Tracing side-chain replacements in an antibody Fv against the chaperone NapD

The target, NapD from Chromatiales: MDASTRAAVLKGPGAGQLHVASVIVHCRPEKLQSLKAWLIEQEGVEIPVSSPEGKLVVVSESDSERAIADLMQMIGDRPGVLNTAMVYHEIIDNEDDSP

The starting Fv: VH: EVKLEESGGGLVQPGGSMKLSCAASGFTLSRIDIDWVRQSPEKGLEWVAEIGTAGSNLAIHYAESVKGRFTVSRDDSKSSVYLQMNSLRAEDTGIYYCSGEALVYWGQGTLVTVSA VL: QVVLTQSPGIMSASPGEKVTITCSASSSVDDMYWFQQKPGTSPKLWIYSTDTLKSGVPARFRGSGSGTSYSLTISRMEAEDAATYYCQQYYGGTTTFGGGTKLEIK

This is the structural model for those sequences.
């Protein structure tokens, strides 16, 4: 068992980091509904902003930066997506700072 | 889990008014678009109105059949969306659903009957 | 606005039979959506993006089409598939539905 695997085992359940990212997405307006239907099936994804012109803000919560990068690639590959840009990324550590 | 629940339906005379409510739980309503869709035996499903989020400047659209008579609004502090219906007609009779997030989430509907 | 015309309005199928429901648009659309509704329940999104099954929808369902002509196909009818199916399109912030197809089991 290597050191990285050993460290993950010793952390136990409930420990870890929460990654929150906001991604601006622009798509063709006629693809908006299909993009939103697909996005809400993705784990940890919300769409706080969308417009009939095909502009969206997508918020992703995940346990890794890789998951955010994978999501951005998948969004960019969806039909009618013209561009994507991550505009915010926050890493929230363990729950010790809760009220 | 995500839940939408409509209320406020009932019997009303032609020319009357009625206000429907859509209460949301299990998610942050301020982040989702809401649509009103109605259903009757004669016309099946008919989209009525859409209201966007505060972040989209509350983008609002209406079906031509209700424009000028219906007003959609939201109160995110109460996790609710409303449909104010004025100048009601017999053809407005039906089950009214609120639906969220690209018509993925649906409430159970509330019956509106417009009859003399 | 885009008018969607479904055909047939009502049909019956025996278990195991292939079923095809059509939806014609009055002008070209980019995508078609399908809803299933059983009596006493709310509509359920069934197929989106023309050919993508919503999670939980059986693999015997298929959506297809382009332009003005779209279809929903069931490869082998099951009793639980008896329902009303609606097609739906979205353009420029507005939505329209087809008139519905009531599918009954023989």
């Amino acid at each position: 068992m290597d050191a990285s695997t050993r460290a993950a085992v010793l952390k136990g359940p409930g420990a870890g980091q929460l990654h929150v990212a906001s991604v601006i997405v622009h798509c063709r307006p006629e693809k908006l509904q299909s993009l939103k239907a697909w996005l809400i099936e993705q784990e940890g994804v919300e769409i706080p902003v969308s417009s009939p012109e095909g502009k969206l803000v997508v918020v992703s919560e995940s346990d890794s930066e890789r998951a955010i990068a994978d999501l951005m690639q998948m969004i960019g590959d969806r039909p009618g997506v013209l561009n994507t840009a991550m505009v915010y990324h926050e890493i929230i550590d363990n729950e010790d700072d809760s009220p | 889990e995500v839940k939408l629940e409509e209320s406020g339906g009932g019997l009303v005379q032609p020319g009357g008014s009625m206000k429907l409510s859509c209460a949301a739980s299990g998610f942050t309503l301020s982040r989702i678009d809401i649509d009103w869709v109605r259903q009757s035996p004669e016309k099946g499903l008919e989209w009525v109105a859409e209201i966007g989020t505060a972040g989209s400047n509350l983008a609002i659209h209406y079906a031509e059949s209700v424009k000028g008579r219906f007003t959609v609004s939201r109160d995110d502090s109460k996790s609710s969306v409303y449909l104010q219906m004025n100048s009601l007609r017999a053809e407005d009779t039906g089950i009214y659903y609120c639906s969220g997030e690209a018509l993925v989430y649906w409430g159970q509907g509330t019956l509106v009957t417009v009859s003399a | 606005q885009v008018v969607l015309t479904q055909s047939p309005g009502i049909m019956s199928a025996s278990p195991g039979e292939k079923v095809t429901i059509t939806c014609s648009a009055s002008s070209s659309v980019d995508d078609m959506y399908w809803f299933q509704q059983k009596p006493g329940t709310s509509p359920k999104l069934w197929i989106y993006s023309t050919d993508t099954l919503k999670s939980g929808v059986p693999a015997r369902f298929r959506g297809s089409g382009s332009g003005t002509s779209y279809s929903l196909t069931i490869s082998r009818m099951e009793a639980e598939d008896a329902a009303t199916y609606y097609c739906q399109q979205y353009y420029g912030g507005t939505t329209t539905f087809g008139g519905g197809t009531k599918l009954e089991i023989k």

The site comprised a helical stretch of NapD from Glu30 to Glu41, a loop and strand from Ile47 to Pro52, and the loop residue Arg78. Antibody residues carry the prefix H: (heavy) or L: (light), target residues have none, and numbering is sequential along each chain. Every structure and binding outcome here was a model's informed guess, computed and never measured.

Each mutant was built on, and compared with, the best design so far, called the template. The first template was the starting Fv, which the model could not place reliably on NapD.

Mutant 1. The predicted consequence of L:Y48F and L:S55Y was weakened binding. The first replacement removed a framework hydroxyl, and the second put a bulky ring into CDR-L2. Neither design had a dependable pose, so contacts could not explain the loss.

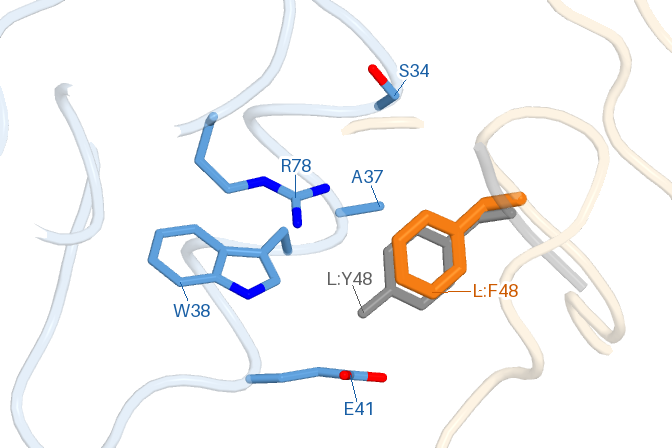
L:Y48F near Ser34, Ala37, Trp38, Glu41 and Arg78, with the old side chain gray, the new one orange and target residues blue. Throughout, dashed lines are the polar contacts of just the one model drawn; a bond that most other predictions lack is treated as absent in the text.

Mutant 2. With H:S56N, L:Y48F and L:K54N, predicted binding weakened. The same framework hydroxyl was removed, while amides replaced a serine in CDR-H2 and a positive charge in CDR-L2. The pose remained uncertain, and the starting Fv stayed the template.

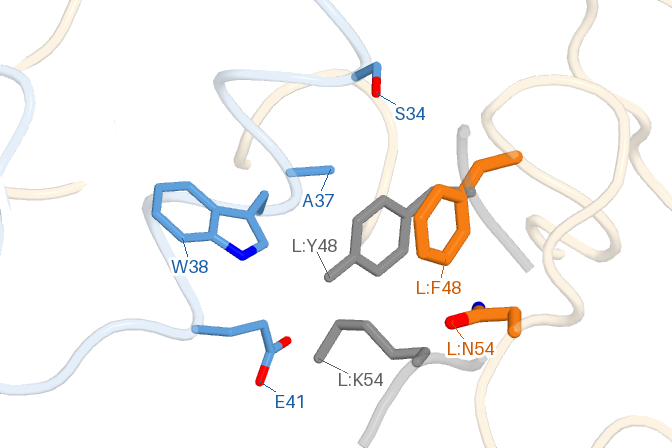
L:Y48F and L:K54N with Ser34, Ala37, Trp38 and Glu41.

Mutant 3. Introduced into the template, H:R31N and H:G55L produced a predicted gain in binding. A credible pose emerged, in which H:Asn31 of CDR-H1 grazed Ile47 and Pro48, and H:Leu55 of CDR-H2 packed against Val49. Leucine offered a nonpolar surface that glycine lacked, and a small neutral residue may have suited the hydrophobic loop better than arginine, though neither was tested alone. This mutant became the template.

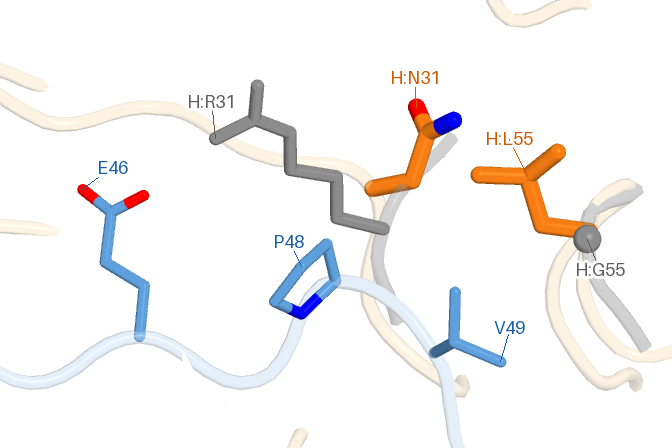
H:R31N and H:G55L with Glu46, Pro48 and Val49.

Mutant 4. The variant carrying H:N31F and L:M32L was predicted to perform on par with the template. H:Phe31 rested on Pro48, which the asparagine had only brushed, while neither methionine nor leucine at L:32 held a lasting contact. The ring was apparently tolerated, but with no net benefit the template was kept.

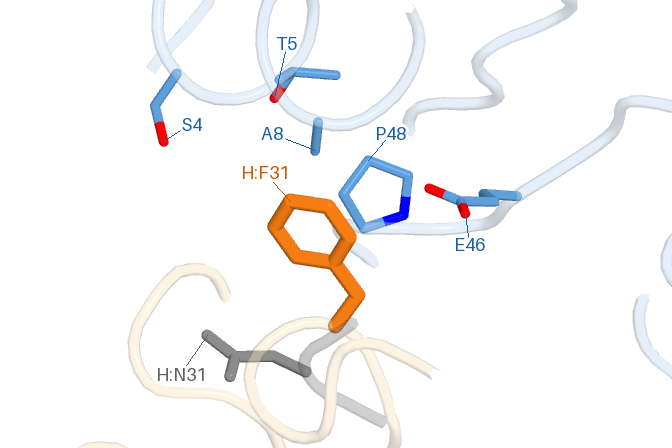
H:N31F near Glu46 and Pro48, with the old binder laid onto the new pose.

Mutant 5. The computed outcome of H:L55Y, L:D30G and L:Y90F was a large loss of binding. In the template, H:Leu55 covered Val49, L:Tyr90 of CDR-L3 leaned on Gln33, and L:Asp30 of CDR-L1 formed a salt bridge with Arg28 while lying against the like-charged Glu30. The mutant could no longer be placed with confidence. Crowding at Val49, the deleted charge or the missing hydroxyl could each have contributed.

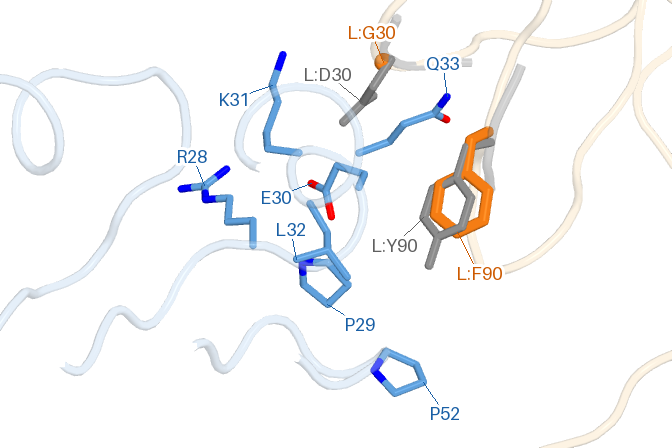
L:Y90F and L:D30G with Arg28, Glu30, Lys31 and Gln33.

Mutant 6. With H:N31S, H:S56D and L:K54P in place, binding was expected to be poorer. H:Ser56 had hydrogen-bonded to the backbone of Ser50, whereas the aspartate merely packed on Ser51, and the bond from H:Asp33 to Ser50 also vanished. H:Ser31 lay against Pro48, and L:Pro54 scarcely reached Glu41, on which the lysine had rested. The lost bonds to the strand were a plausible cause, since a carboxylate cannot donate a hydrogen bond as a hydroxyl can.

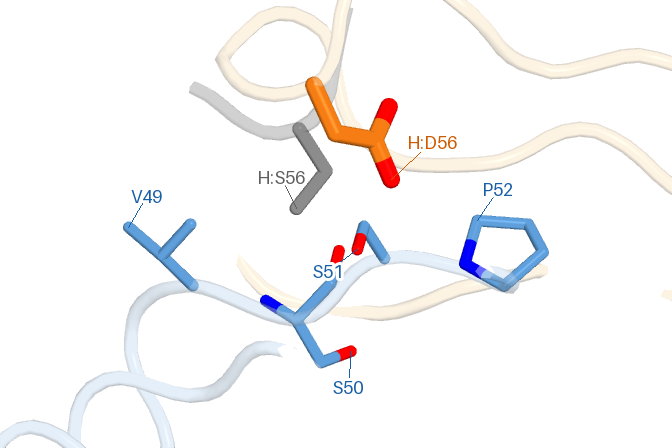
H:S56D with Val49, Ser50, Ser51 and Pro52.

Mutant 7. The modelled consequence of H:F27I, H:S56T and L:Y90F was weakened binding. H:Phe27 had made no stable target contact, but H:Ser56 had bonded to Ser50 and L:Tyr90 had packed on Gln33. Although threonine kept a hydroxyl and phenylalanine a ring, the pose became unreliable, leaving no contacts to single out a cause.

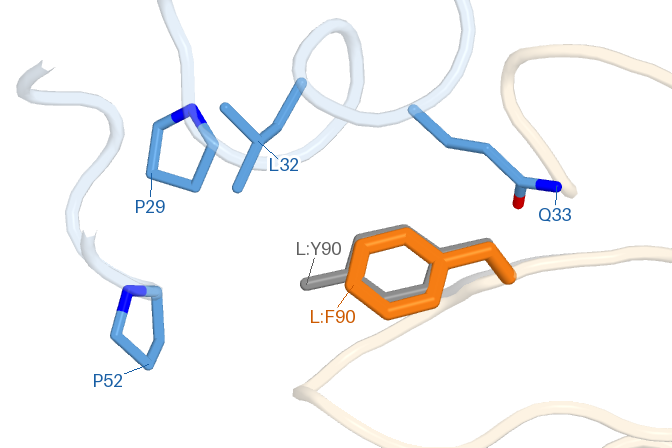
L:Y90F with Pro29, Leu32, Gln33 and Pro52.

Mutant 8. With H:T28I and L:D31K, predicted binding weakened sharply, and no trustworthy pose remained. H:Thr28 had not engaged the target steadily, whereas L:Asp31 had formed a salt bridge with Lys31. Reversing that charge would set lysine against lysine, making repulsion the likelier explanation.

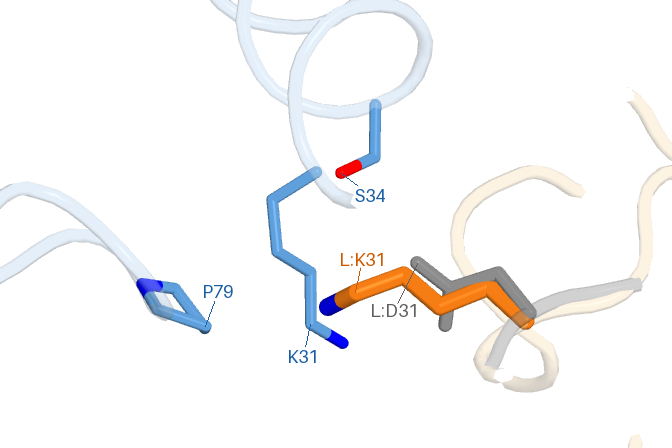
L:D31K with Lys31, Ser34 and Pro79, the mutant laid onto the template's pose.

Mutant 9. Introduced into the template, L:D30E and L:Y48H produced a predicted loss of binding. L:Glu30 kept the aspartate's contacts and also reached Lys31. L:Tyr48 had spanned Ala37, Trp38 and Glu41, hydrogen-bonding to the last, but the shorter histidine retained only Ala37 and Trp38. Losing Glu41 probably outweighed a new bond from L:Tyr33 to Ser34. Notably, the phenylalanine tried earlier at L:48 also lacked tyrosine's hydroxyl.

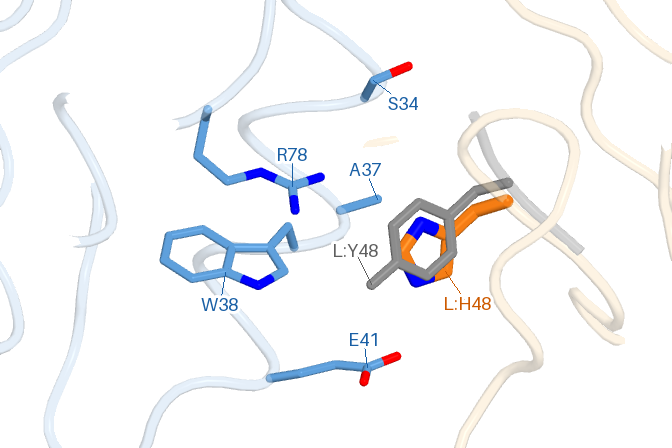
L:Y48H with Ser34, Ala37, Trp38, Glu41 and Arg78.

Mutant 10. The variant with H:E101W, H:L103F and L:Y33P was computed to bind about as well as the template. In CDR-H3, H:Trp101 still packed on Ile40 but gave up glutamate's salt bridge with Lys36, while H:Phe103 sat more fully on Gln33 than leucine had. L:Pro33 only skimmed Gln33, losing tyrosine's packing and hydrogen bond at Ser34, and the L:Asp30 backbone gained a bond to Lys31. Gains and losses may have cancelled, and the template stood.

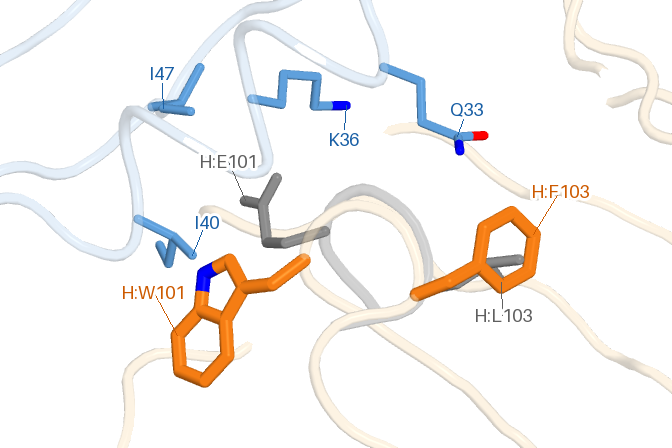
H:E101W and H:L103F with Gln33, Lys36, Ile40 and Ile47.

Mutant 11. The predicted outcome of L:T50I and L:K54R was a gain in binding. Their own contacts did not explain it: L:50 had no steady partner before or after, and L:Arg54 touched Glu41 less than lysine had. These CDR-L2 replacements may instead have reseated the light chain, since L:Tyr33 and the L:Ser49 backbone gained hydrogen bonds to Ser34, as did the L:Asp30 backbone to Lys31. The salt bridge from L:Asp31 to Lys31 disappeared, suggesting that it was dispensable. This mutant became the template.

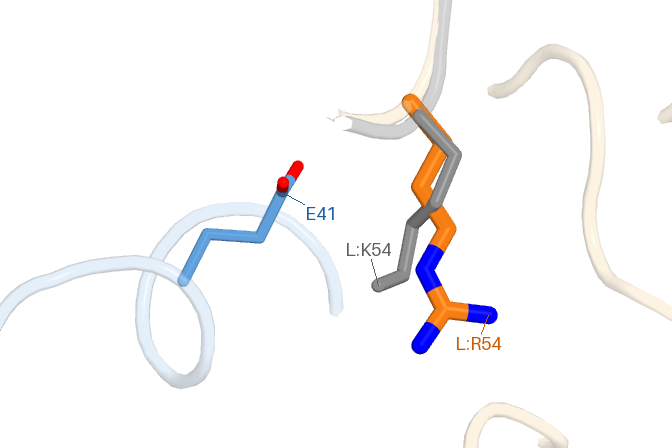
L:K54R with Glu41.

Mutant 12. With H:V104M and L:Y91V, binding was expected to be comparable. H:Met104 kept valine's packing on Ala37 and Ile40 and extended to Glu41, against which L:Tyr48 also settled. The smaller L:Val91 lost tyrosine's contact with Glu30. One contact had perhaps been traded for another, and the template was retained.

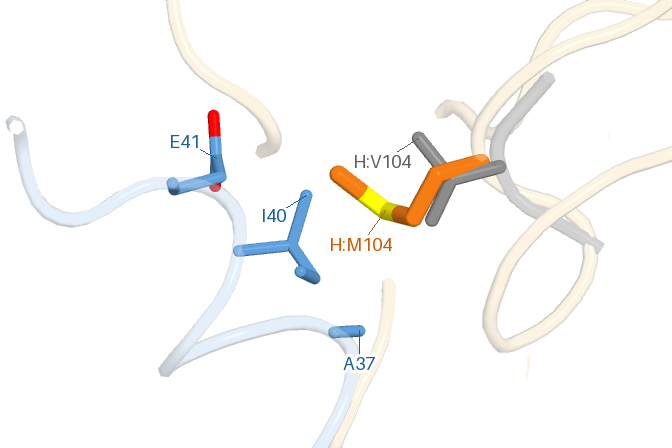
H:V104M with Ala37, Ile40 and Glu41.

Mutant 13. The predicted consequence of H:T53I and L:Y90E was greatly weakened binding. H:Thr53 had hydrogen-bonded to the Pro48 backbone, but isoleucine, lacking a hydroxyl, only packed on Val49. The bonds from H:Asn31 to Glu46 and from H:Asp33 and H:Ser56 to Ser50 went too. L:Glu90 made only glancing contact with Pro29 and Gln33, where tyrosine had packed on Leu32 and Gln33. The collapse of the heavy chain's polar network seemed a likely cause, although the new charge may have added to it.

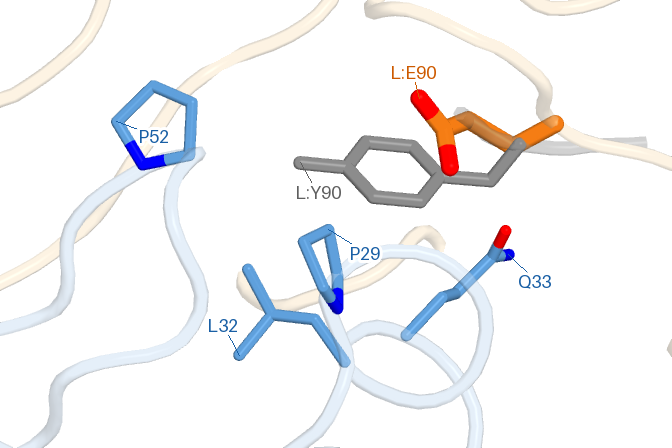
L:Y90E with Pro29, Leu32, Gln33 and Pro52.

Mutant 14. With L:S49Y and L:G93R, modelled binding weakened. L:Tyr49 kept serine's backbone bond to Ser34, packed on Ser34, Leu35, Arg78 and Pro79, and bonded to the Pro79 backbone. L:Arg93 pressed on Pro52, which glycine had hardly reached. The only contact lost was between L:Tyr90 and Leu32, so the contacts explained the result poorly. The added bulk may have strained the fit.

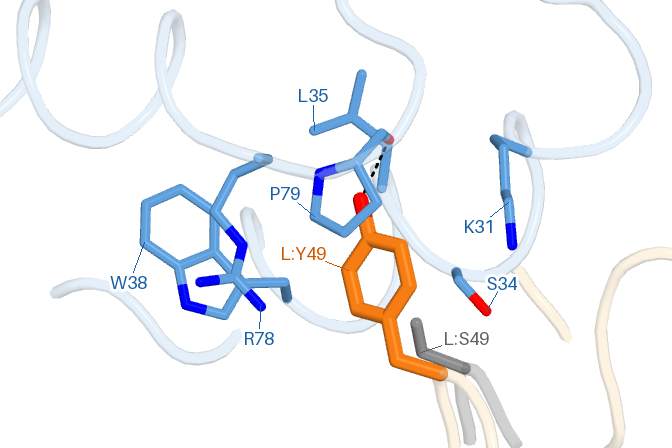
L:S49Y with Ser34, Leu35, Arg78 and Pro79.

Mutant 15. Introduced into the template, H:N31I, L:Y33L and L:Y90Q produced a predicted gain in binding. H:Ile31 kept the packing on Pro48 without asparagine's bond to Glu46. L:Leu33 stayed on Gln33 but gave up tyrosine's contacts with Ser34, and L:Gln90 left Leu32 and only brushed Gln33. Elsewhere, H:Ala102 lost its packing on Lys36 but gained a backbone bond to Gln33, and L:Ser49 bonded to Arg78. Removing the large rings may have let the helix settle differently, though no single replacement could be credited.

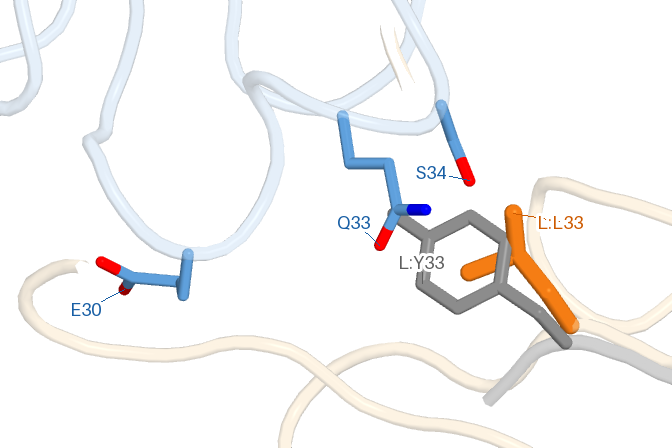
L:Y33L with Glu30, Gln33 and Ser34.

Mutant 15 was the best design overall, with a confidently modelled interface and far better predicted binding than the start. It carried H:R31I, H:G55L, L:Y33L, L:T50I, L:K54R and L:Y90Q.

The final Fv: VH: EVKLEESGGGLVQPGGSMKLSCAASGFTLSIIDIDWVRQSPEKGLEWVAEIGTALSNLAIHYAESVKGRFTVSRDDSKSSVYLQMNSLRAEDTGIYYCSGEALVYWGQGTLVTVSA VL: QVVLTQSPGIMSASPGEKVTITCSASSSVDDMLWFQQKPGTSPKLWIYSIDTLRSGVPARFRGSGSGTSYSLTISRMEAEDAATYYCQQQYGGTTTFGGGTKLEIK

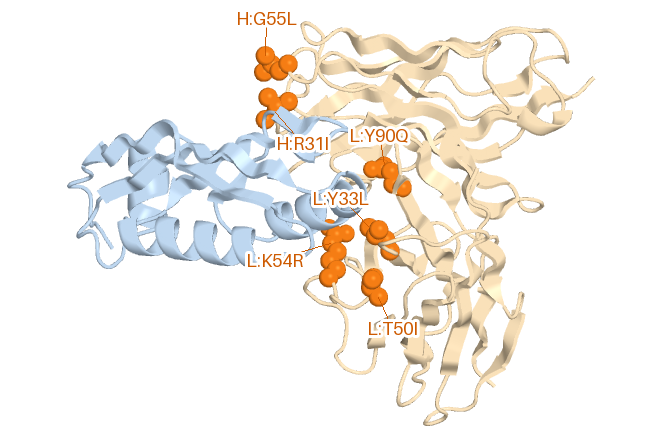
The final complex, with NapD pale blue, the Fv pale orange and side chains that differ from the start as orange spheres.

Along the target's loop and strand, the predictions favored nonpolar packing flanked by hydrogen bonds: H:Ile31 on Pro48, H:Leu55 on Val49, and H:Asp33 and a small hydroxyl at H:56 bonding to Ser50. On the helix, they favored acids at H:33 and H:101 facing Lys36, although the latter appeared exchangeable, and a modest hydrophobe at H:104 over Ala37 and Ile40. Gln33 was held by H:Ala102, L:Leu33 and L:Gln88. Framework L:Tyr48 supplied a ring across the helix and a hydroxyl for Glu41, which the L:Ser55 backbone also bound. Small polar residues at L:30, L:31 and L:49 met Lys31, Ser34 and Arg78.

The predictions disfavored a positive charge at L:31, loss of the hydroxyl at L:48 or H:53, replacement of H:Ser56, extra bulk at H:55, L:49 or L:93, and phenylalanine or glutamate at L:90. Each was tried only alongside other replacements, so these cautions remained inferences. Overall, the model preferred compact side chains that preserved hydrogen bonding over larger ones that simply touched more of NapD.